User: Here is the target, a DUF3892 domain-containing protein from Sphingobacteriaceae, or possibly one domain of it: MASYQVFCITKPNANSSHEHITHIGYYDAKTKVIIPVQAAIRRIDANPSEFYVQVGGEKAYVTVVRTKDHAPYIKTIPDGTKRDNLLSLERC

And here is the starting antibody Fv: VH: QVQLVQSGAEVKKPGSSVKVSCKASGYTLTDFVMHWVRQAPGQGLEWIGYIRPEVGVTEYNQKFKDKATITADESTNTAYMELSSLRSEDTAVYYCARGTVFFDYWGQGTLVTVSS VL: DIQMTQSPSTLSASVGDRVTITCSASSSIDSVHWYQQKPGKAPKLLIYTTNKLQSGVPARFSGSGSGTEFTLTISSLQPDDFATYYCHQKSNSSATFGQGTKVEVK

Co-folded model of the target and the binder:
Amino acid sequence: MASYQVFCITKPNANSSHEHITHIGYYDAKTKVIIPVQAAIRRIDANPSEFYVQVGGEKAYVTVVRTKDHAPYIKTIPDGTKRDNLLSLERC
Amino acid sequence: QVQLVQSGAEVKKPGSSVKVSCKASGYTLTDFVMHWVRQAPGQGLEWIGYIRPEVGVTEYNQKFKDKATITADESTNTAYMELSSLRSEDTAVYYCARGTVFFDYWGQGTLVTVSS
Amino acid sequence: DIQMTQSPSTLSASVGDRVTITCSASSSIDSVHWYQQKPGKAPKLLIYTTNKLQSGVPARFSGSGSGTEFTLTISSLQPDDFATYYCHQKSNSSATFGQGTKVEVK
Repeated sequence: MASYQVFCITKPNANSSHEHITHIGYYDAKTKVIIPVQAAIRRIDANPSEFYVQVGGEKAYVTVVRTKDHAPYIKTIPDGTKRDNLLSLERC
Repeated sequence: QVQLVQSGAEVKKPGSSVKVSCKASGYTLTDFVMHWVRQAPGQGLEWIGYIRPEVGVTEYNQKFKDKATITADESTNTAYMELSSLRSEDTAVYYCARGTVFFDYWGQGTLVTVSS
Repeated sequence: DIQMTQSPSTLSASVGDRVTITCSASSSIDSVHWYQQKPGKAPKLLIYTTNKLQSGVPARFSGSGSGTEFTLTISSLQPDDFATYYCHQKSNSSATFGQGTKVEVK
């Protein structure tokens, strides 16, 4: 089962947090594909391994965070001691 | 243990080309972006470009767009950079470096000397 | 392209000194990464994403900053720390390095 590596994100400014990510980018073969975060959320809900980030040594799958105080947003699944690398990606 | 081992030093005449190899071990080449960086004698680091080996997509610093060609061979876990139309100002140490955002492992460097 | 300017270009220091190196970006960037390079050797990653310490790097190294101004600090310089230091950013598909800061014996 293939997963797509996210290589870029769109956010309003350099200091924006996860809840302000508006788009993610990945390659389907050589085609650059940029989708809204809402479309990414629907695909992650259907397949939890759909998207990942790999900045360090391990894959970090992208997950959906749902709280009562904010619209759903995405972040990577932290392992015990490792950090979320989604915000360190380049901008689309 | 991650290691990047580059091919040996080259001495080339102006107008010729050179192909530098970077063999990865301790990880699968297609899992990470591979960058190439040069350092002329006594100078700083200058980014050349990268390949995303999983998909074969390359990007280049505009300065090197007509100079460098970056490739990868998944079957040998090796990345390559070819430099064409060599000039004396291309004399430098050339590094491969692994990483998507930051470069966590570097090759040992390959000295390319271009002289008449 | 975003240009990275380091200061100072050369820094004379003694063992035990607190050393601060700055890196200024021509426009706002998300983060910087810091590398150490000794003569005849490849660069080595020290700090990634502005303030995160790479595995195996001594705790005397730290990073900070945001926007256009970033710093690398060595809290108590050791003999092994005499080297050249580079900042680096990748906020789009291209990457840029600062020109380097040589830390040498006073």

Where do they meet?

Advisor: VH lies against the target's strand residues Phe7 and Tyr27 and the loop from Gln54 to Gly57. VL forms salt bridges with Glu90 and Arg91, near the target's C-terminus. Numbering is sequential along each chain; I label antibody residues VH or VL, and the rest belong to the target. All structures and outcomes here are predictions, with no affinity measurements behind them.

User: What does VH p.Asp104Glu, in CDR-H3, do to the starting design?

Advisor: It is computed to be unfavorable. VH Asp104 has no stable contact with the target, yet with glutamate the complex cannot be placed reliably. The longer side chain might disturb the loop's base, but the contacts offer no explanation.

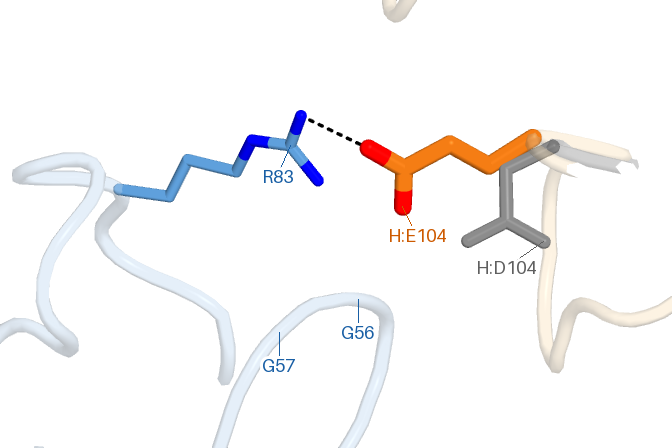
VH p.Asp104Glu near target Gly56, Gly57 and Arg83, with the old side chain gray, the new one orange and target residues blue. Here and below, any dashes link polar atoms that lie close in one sampled model; the text follows the consensus of the predictions, so the two can differ.

User: What about VH p.Arg52Ile, in CDR-H2?

Advisor: The calculation disfavors it. VH Arg52 rests against Phe7 and Tyr27, and with isoleucine the binding arrangement becomes uncertain. Arginine's long reach and flat, charged tip probably suit these aromatic rings better than a short, branched side chain does.

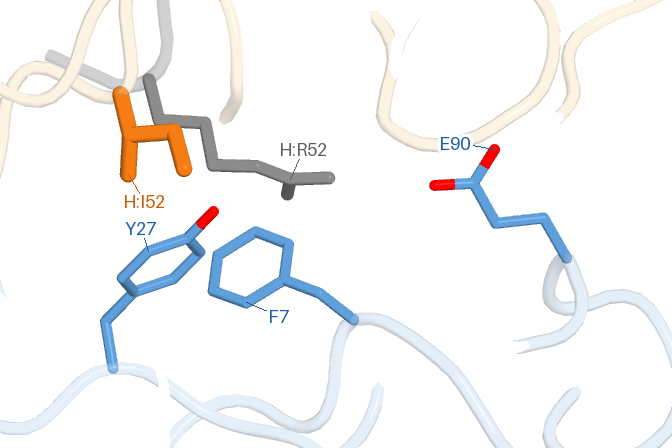
VH p.Arg52Ile with target Phe7, Tyr27 and Glu90.

User: And VH p.Val55Tyr in CDR-H2, together with VH p.Phe102Gly in CDR-H3?

Advisor: The pair is predicted to be damaging. Originally VH Val55 touches Tyr27 and Ala29, while VH Phe102 covers the target's Val55. The variant yields no dependable model. Crowding by tyrosine or loss of the phenyl ring could be responsible; this trial cannot separate them.

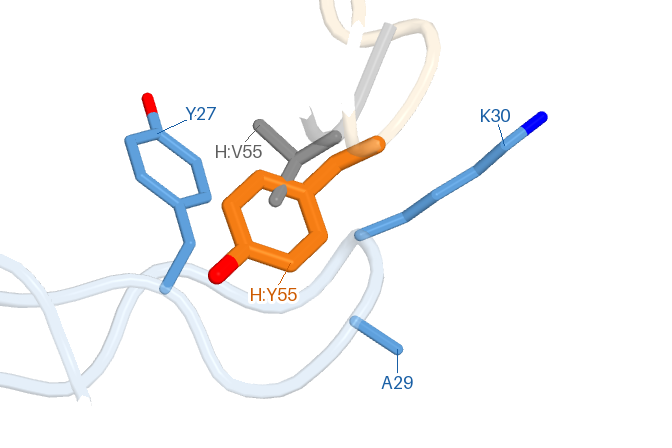
VH p.Val55Tyr with target Tyr27, Ala29 and Lys30.

User: How does VH p.Arg52Leu fare?

Advisor: It is strongly disfavored by the calculation. As with isoleucine, a complex with arginine against Phe7 and Tyr27 gives way to an uncertain one. Hydrophobicity alone appears insufficient here, and the starting design remains the current lead.

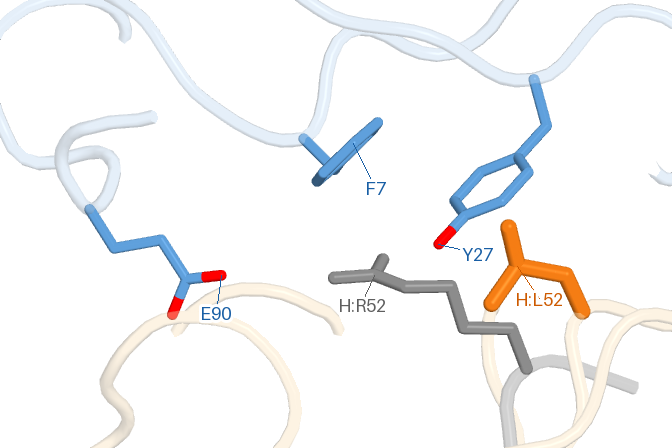
VH p.Arg52Leu with target Phe7, Tyr27 and Glu90.

User: What happens with VH p.Thr100Asn, in CDR-H3?

Advisor: This mutation is computed to be highly favorable and gives us a new lead. Threonine hydrogen-bonds to the backbone of Gln54; asparagine keeps that bond and adds one to Gln5. Its amide reaches farther and can both donate and accept, which plausibly lets it link these separate stretches of the target.

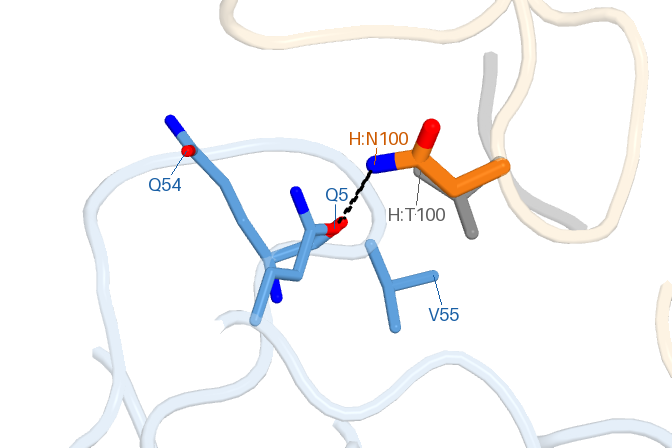
VH p.Thr100Asn with target Gln5, Gln54 and Val55.

User: What about VL p.Ser31Arg in CDR-L1 with VL p.Ser93Asp in CDR-L3?

Advisor: Together they are predicted to be advantageous, and both are carried forward. Neither serine engages the target consistently. VL Arg31 now hydrogen-bonds to the backbone of Leu89, while VL Asp93 still finds no lasting partner. VL Lys90 also settles against Glu90, and VL Asn92 gains a hydrogen bond to the backbone of Arg91. Arginine's reach is an appealing explanation, but neither mutation is tested alone.

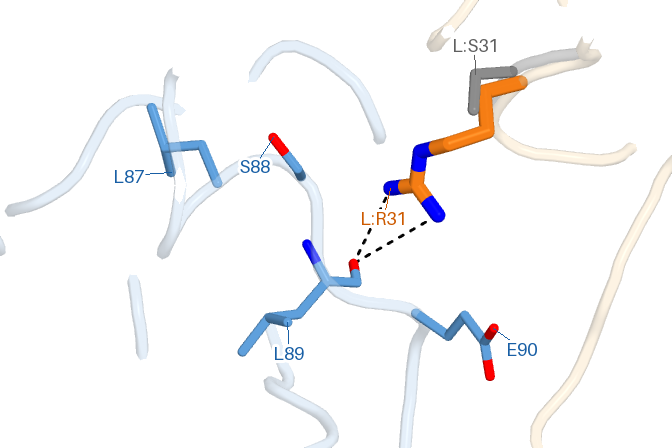
VL p.Ser31Arg with target Leu87, Ser88, Leu89 and Glu90.

User: How about VH p.Asp31His in CDR-H1 plus VL p.Lys90Asn in CDR-L3?

Advisor: Against the current lead, the combination is computed to be unfavorable. VH Asp31 leans on Gln54, whereas histidine only grazes it and Gln5. VL Asn90 still touches Glu90 but cannot form lysine's salt bridge, and VL Asn92 loses its hydrogen bonds to Glu90 and Arg91. The missing charge is a likely contributor, though the histidine may matter too.

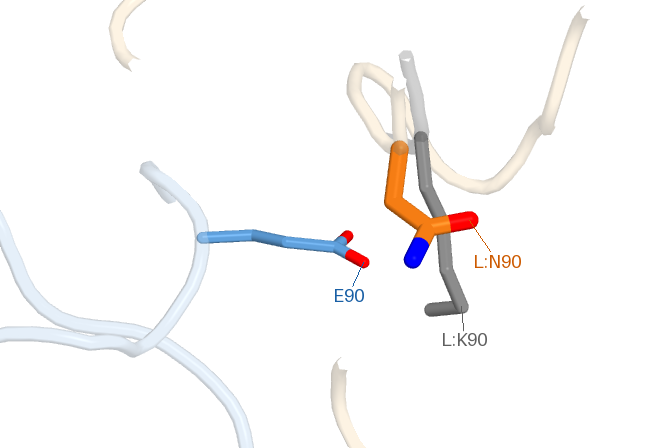
VL p.Lys90Asn with target Glu90.

User: What does VL p.Thr49Leu do in CDR-L2?

Advisor: The calculation favors it, so it joins the current lead. Threonine scarcely reaches the helical residue Ser88, while the longer leucine fits against it, probably filling spare room. VL Arg31 also gains a hydrogen bond to the backbone of Ser88. VL Asp30 loses some packing against Arg91 but keeps their salt bridge.

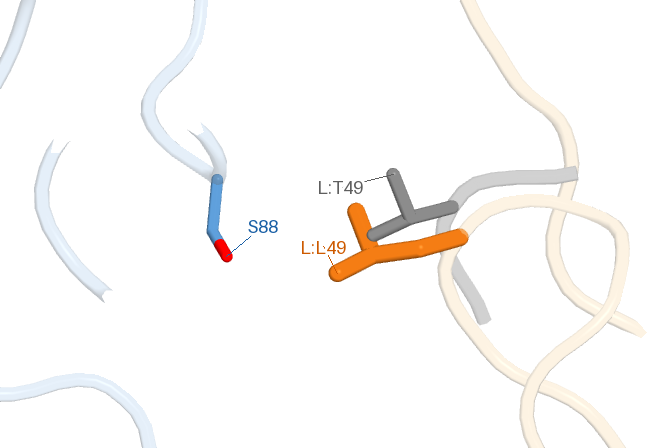
VL p.Thr49Leu with target Ser88.

User: And VH p.Phe32Trp in CDR-H1 with VL p.Asn92Thr in CDR-L3?

Advisor: These are predicted to be tolerated, with no real change, and are not kept. Tryptophan adds the target's Val55 to phenylalanine's contacts with Gln54 and Gly56. Threonine preserves the contact with Phe7 and the bond from its own backbone to Glu90, but loses the hydrogen bond to Arg91. A gain and a loss may cancel, or both may be minor.

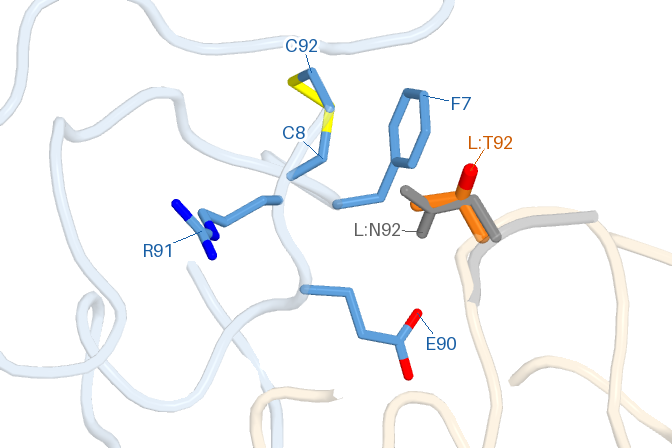
VL p.Asn92Thr with target Phe7, Cys8, Glu90, Arg91 and Cys92.

User: What comes of VH p.Asp31Ser with VH p.Val101His, in CDR-H1 and CDR-H3?

Advisor: They are disfavored by the calculation. Serine only brushes Gln5 and Gln54, where aspartate rests on the latter. Histidine keeps valine's contact with the target's Val55, reaches Leu89 and hydrogen-bonds to Glu90. However, VL Lys90 loses its packing against Glu90, and VL Asn92 its backbone bond to it. Histidine may be competing for that glutamate, though its effect is not isolated.

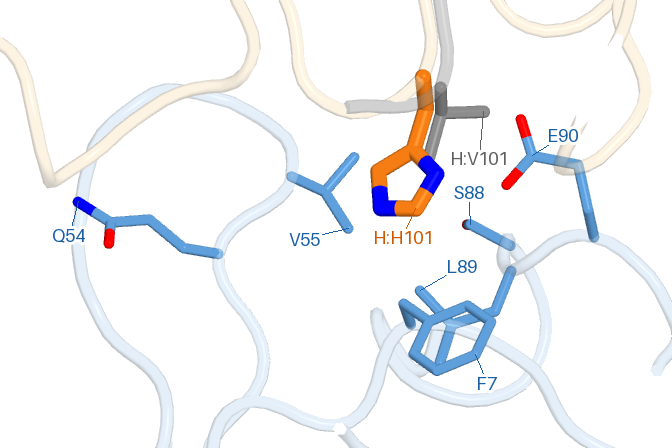
VH p.Val101His with target Phe7, Gln54, Val55, Ser88, Leu89 and Glu90.

User: What about VH p.Gly56Ser in CDR-H2 and VH p.Arg98Gly in CDR-H3?

Advisor: The prediction is that this pair is damaging. Serine, like glycine, only skims Lys30. Removing the arginine ends a faint contact with the target's Gly56, while VH Asp104 gains a salt bridge with Arg83. These contacts do not explain the result; arginine at this position often supports CDR-H3, so the loop may be losing a brace.

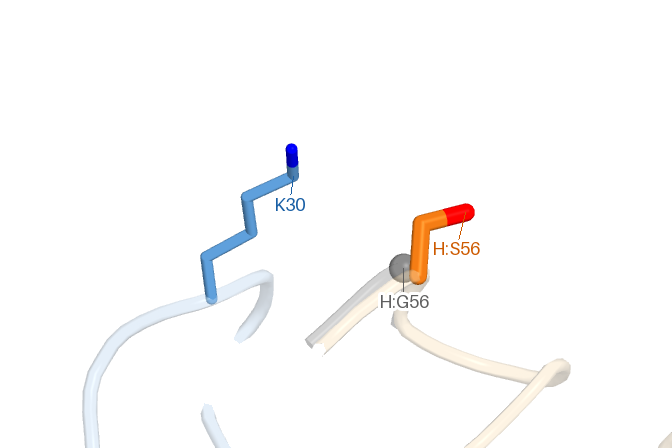
VH p.Gly56Ser with target Lys30.

User: And VH p.Gly56Trp with the framework mutation VL p.Tyr48Trp?

Advisor: The calculation is indifferent to them, and the current lead stands. VH Trp56 remains as marginal to Lys30 as glycine is. VL Trp48 lies against Arg83, which tyrosine hardly reaches, and VH Phe32 picks up the target's Val55. The extra contact brings no net predicted benefit.

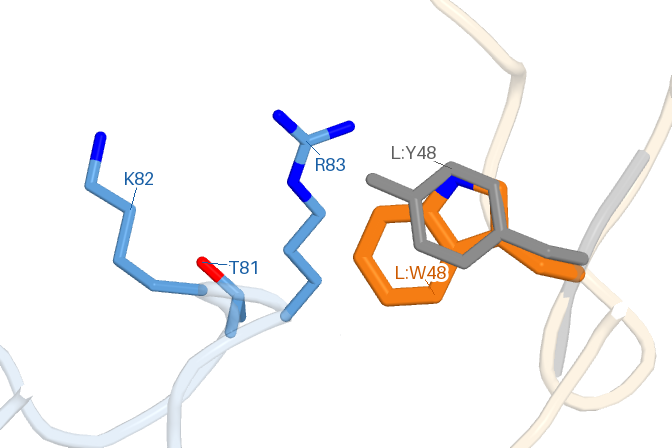
VL p.Tyr48Trp with target Thr81, Lys82 and Arg83.

User: How do VH p.Val57Leu, in CDR-H2, and VL p.Arg31Ile fare together?

Advisor: They are predicted to be severely damaging. VH Val57 sits against Tyr27 and Lys30, but leucine keeps only a glancing contact with Tyr27. Isoleucine touches Arg83 and cannot replace arginine's hydrogen bonds to the backbone of Ser88 and Leu89. The antibody shifts, gaining hydrogen bonds to Gln5 and Phe7 but losing contacts with the target's Ala14, Ala29 and Val55. Either mutation could drive the move.

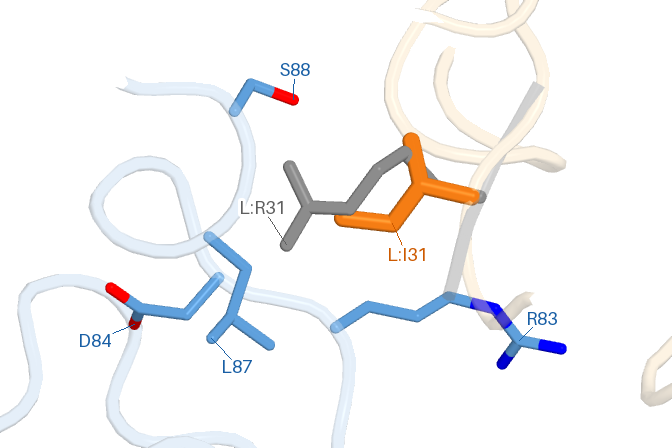
VL p.Arg31Ile with target Arg83, Asp84, Leu87 and Ser88, the old binder overlaid on the new pose.

User: What does VH p.Asp31Trp do by itself?

Advisor: It is predicted to be tolerated, without an advantage, and is not adopted. Tryptophan rests on Gln54 just as aspartate does. The negative charge therefore seems dispensable, which hints that the partner mutations matter in the earlier trials at this position.

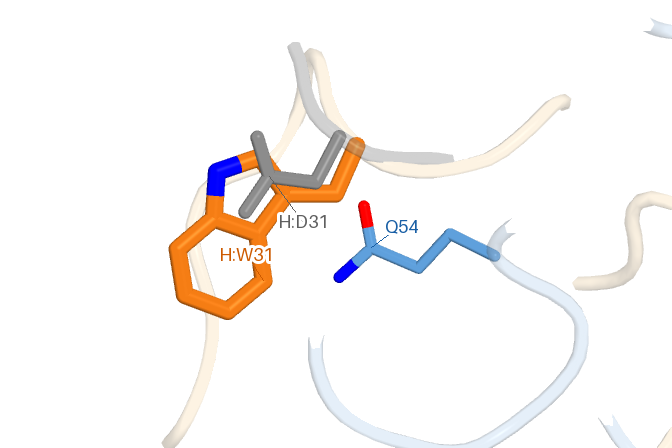
VH p.Asp31Trp with target Gln54.

User: And VH p.Gly56Gln alone?

Advisor: This is computed to be neutral, so glycine stays. Both residues make only fleeting contact with Lys30. The position seems permissive, casting more suspicion on VH p.Arg98Gly in the earlier pair, although serine is never tested alone.

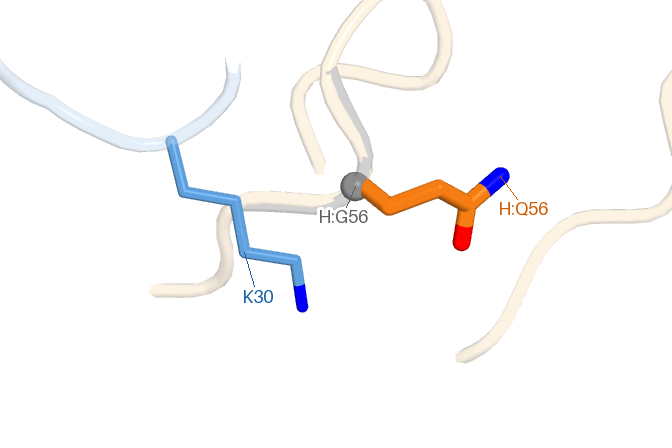
VH p.Gly56Gln with target Lys30.

User: What is the outcome for VL p.Lys90Tyr?

Advisor: The calculation disfavors the mutation. Tyrosine gives up the salt bridge and hardly meets Glu90, while VL Asn92 loses its contact with Phe7 and its bond to Arg91. New contacts elsewhere, including a hydrogen bond from VL Arg31 to the backbone of Leu87, do not compensate. Together with the asparagine variant, this suggests a preference for positive charge opposite Glu90.

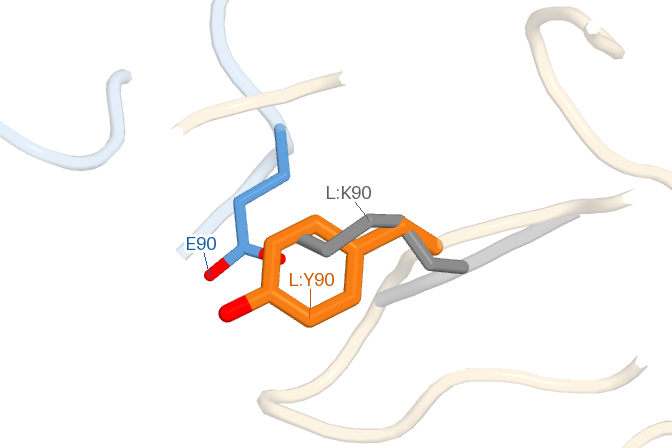
VL p.Lys90Tyr with target Glu90.

User: What about VL p.Asp30Asn, in CDR-L1?

Advisor: It is computed to be unfavorable. Asparagine keeps the contact with Ala14 but loses the salt bridge with Arg91, and a new one between VL Asp93 and Lys32 does not make up for it. Since the two side chains are so similar in shape, charge is the likely reason.

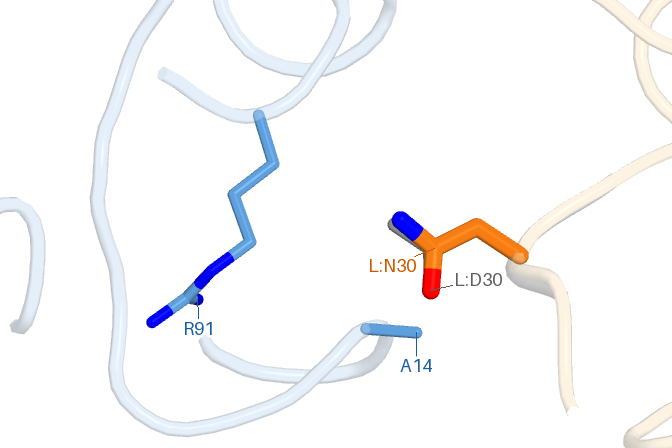
VL p.Asp30Asn with target Ala14 and Arg91.

User: And VH p.Val101Ala?

Advisor: A large loss: it is predicted to be very damaging. Valine nestles against the target's Val55, whereas alanine only grazes that residue, Ser88 and Glu90. Trimming the side chain probably leaves a gap in a hydrophobic contact. The histidine variant suggests that simply adding bulk may not help either.

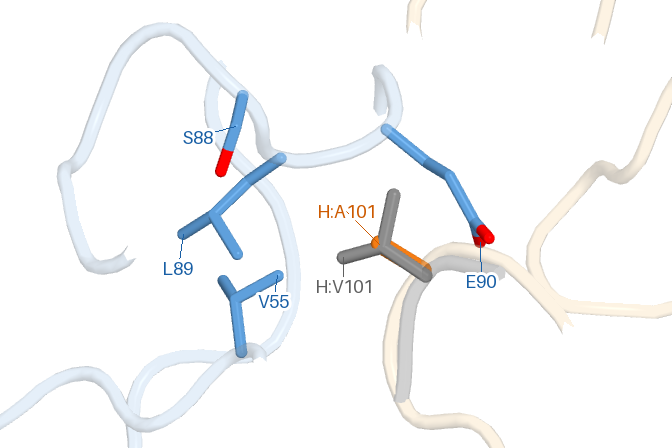
VH p.Val101Ala with target Val55, Ser88, Leu89 and Glu90.

User: Which design comes out best overall?

Advisor: The one carrying VH p.Thr100Asn, VL p.Ser31Arg, VL p.Ser93Asp and VL p.Thr49Leu. The calculation strongly favors it over the start and models its interface with confidence.

Its sequence is: VH: QVQLVQSGAEVKKPGSSVKVSCKASGYTLTDFVMHWVRQAPGQGLEWIGYIRPEVGVTEYNQKFKDKATITADESTNTAYMELSSLRSEDTAVYYCARGNVFFDYWGQGTLVTVSS VL: DIQMTQSPSTLSASVGDRVTITCSASSSIDRVHWYQQKPGKAPKLLIYLTNKLQSGVPARFSGSGSGTEFTLTISSLQPDDFATYYCHQKSNDSATFGQGTKVEVK

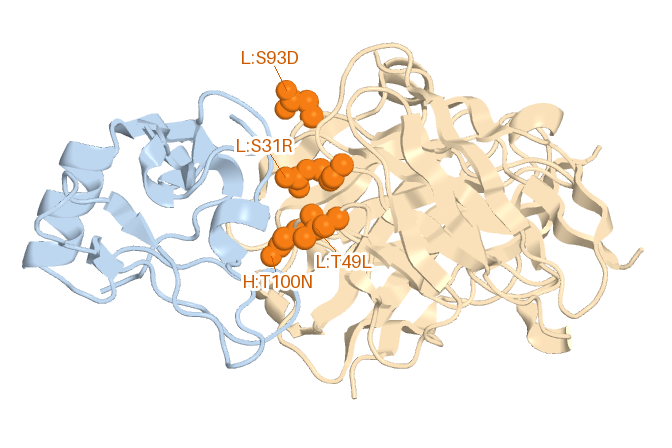
The whole final complex, with the target pale blue, the binder pale orange and side chains that differ from the start as orange spheres.

User: So what does this target want from a binder?

Advisor: The predictions favor asparagine at VH 100 to link Gln5 with the backbone of Gln54, valine at VH 101 against the target's Val55, and arginine at VH 52 over Phe7 and Tyr27. On the light chain, they favor a negative charge at VL 30 for Arg91, a positive charge at VL 90 for Glu90, and leucine at VL 49 against Ser88.

With evidence only from paired mutations, they also support keeping VL Arg31 to bond with the backbone of Ser88 and Leu89, VH Val55 and VH Val57 beside Tyr27, and VH Phe102 against the target's Val55. VH 31 and VH 56 appear to allow some variation without gain.

They argue against neutralizing either VL 30 or VL 90, shrinking VH Val101, replacing VH Arg52 with a shorter aliphatic residue, or assuming that a residue without steady target contact, such as VH Asp104, is free to change.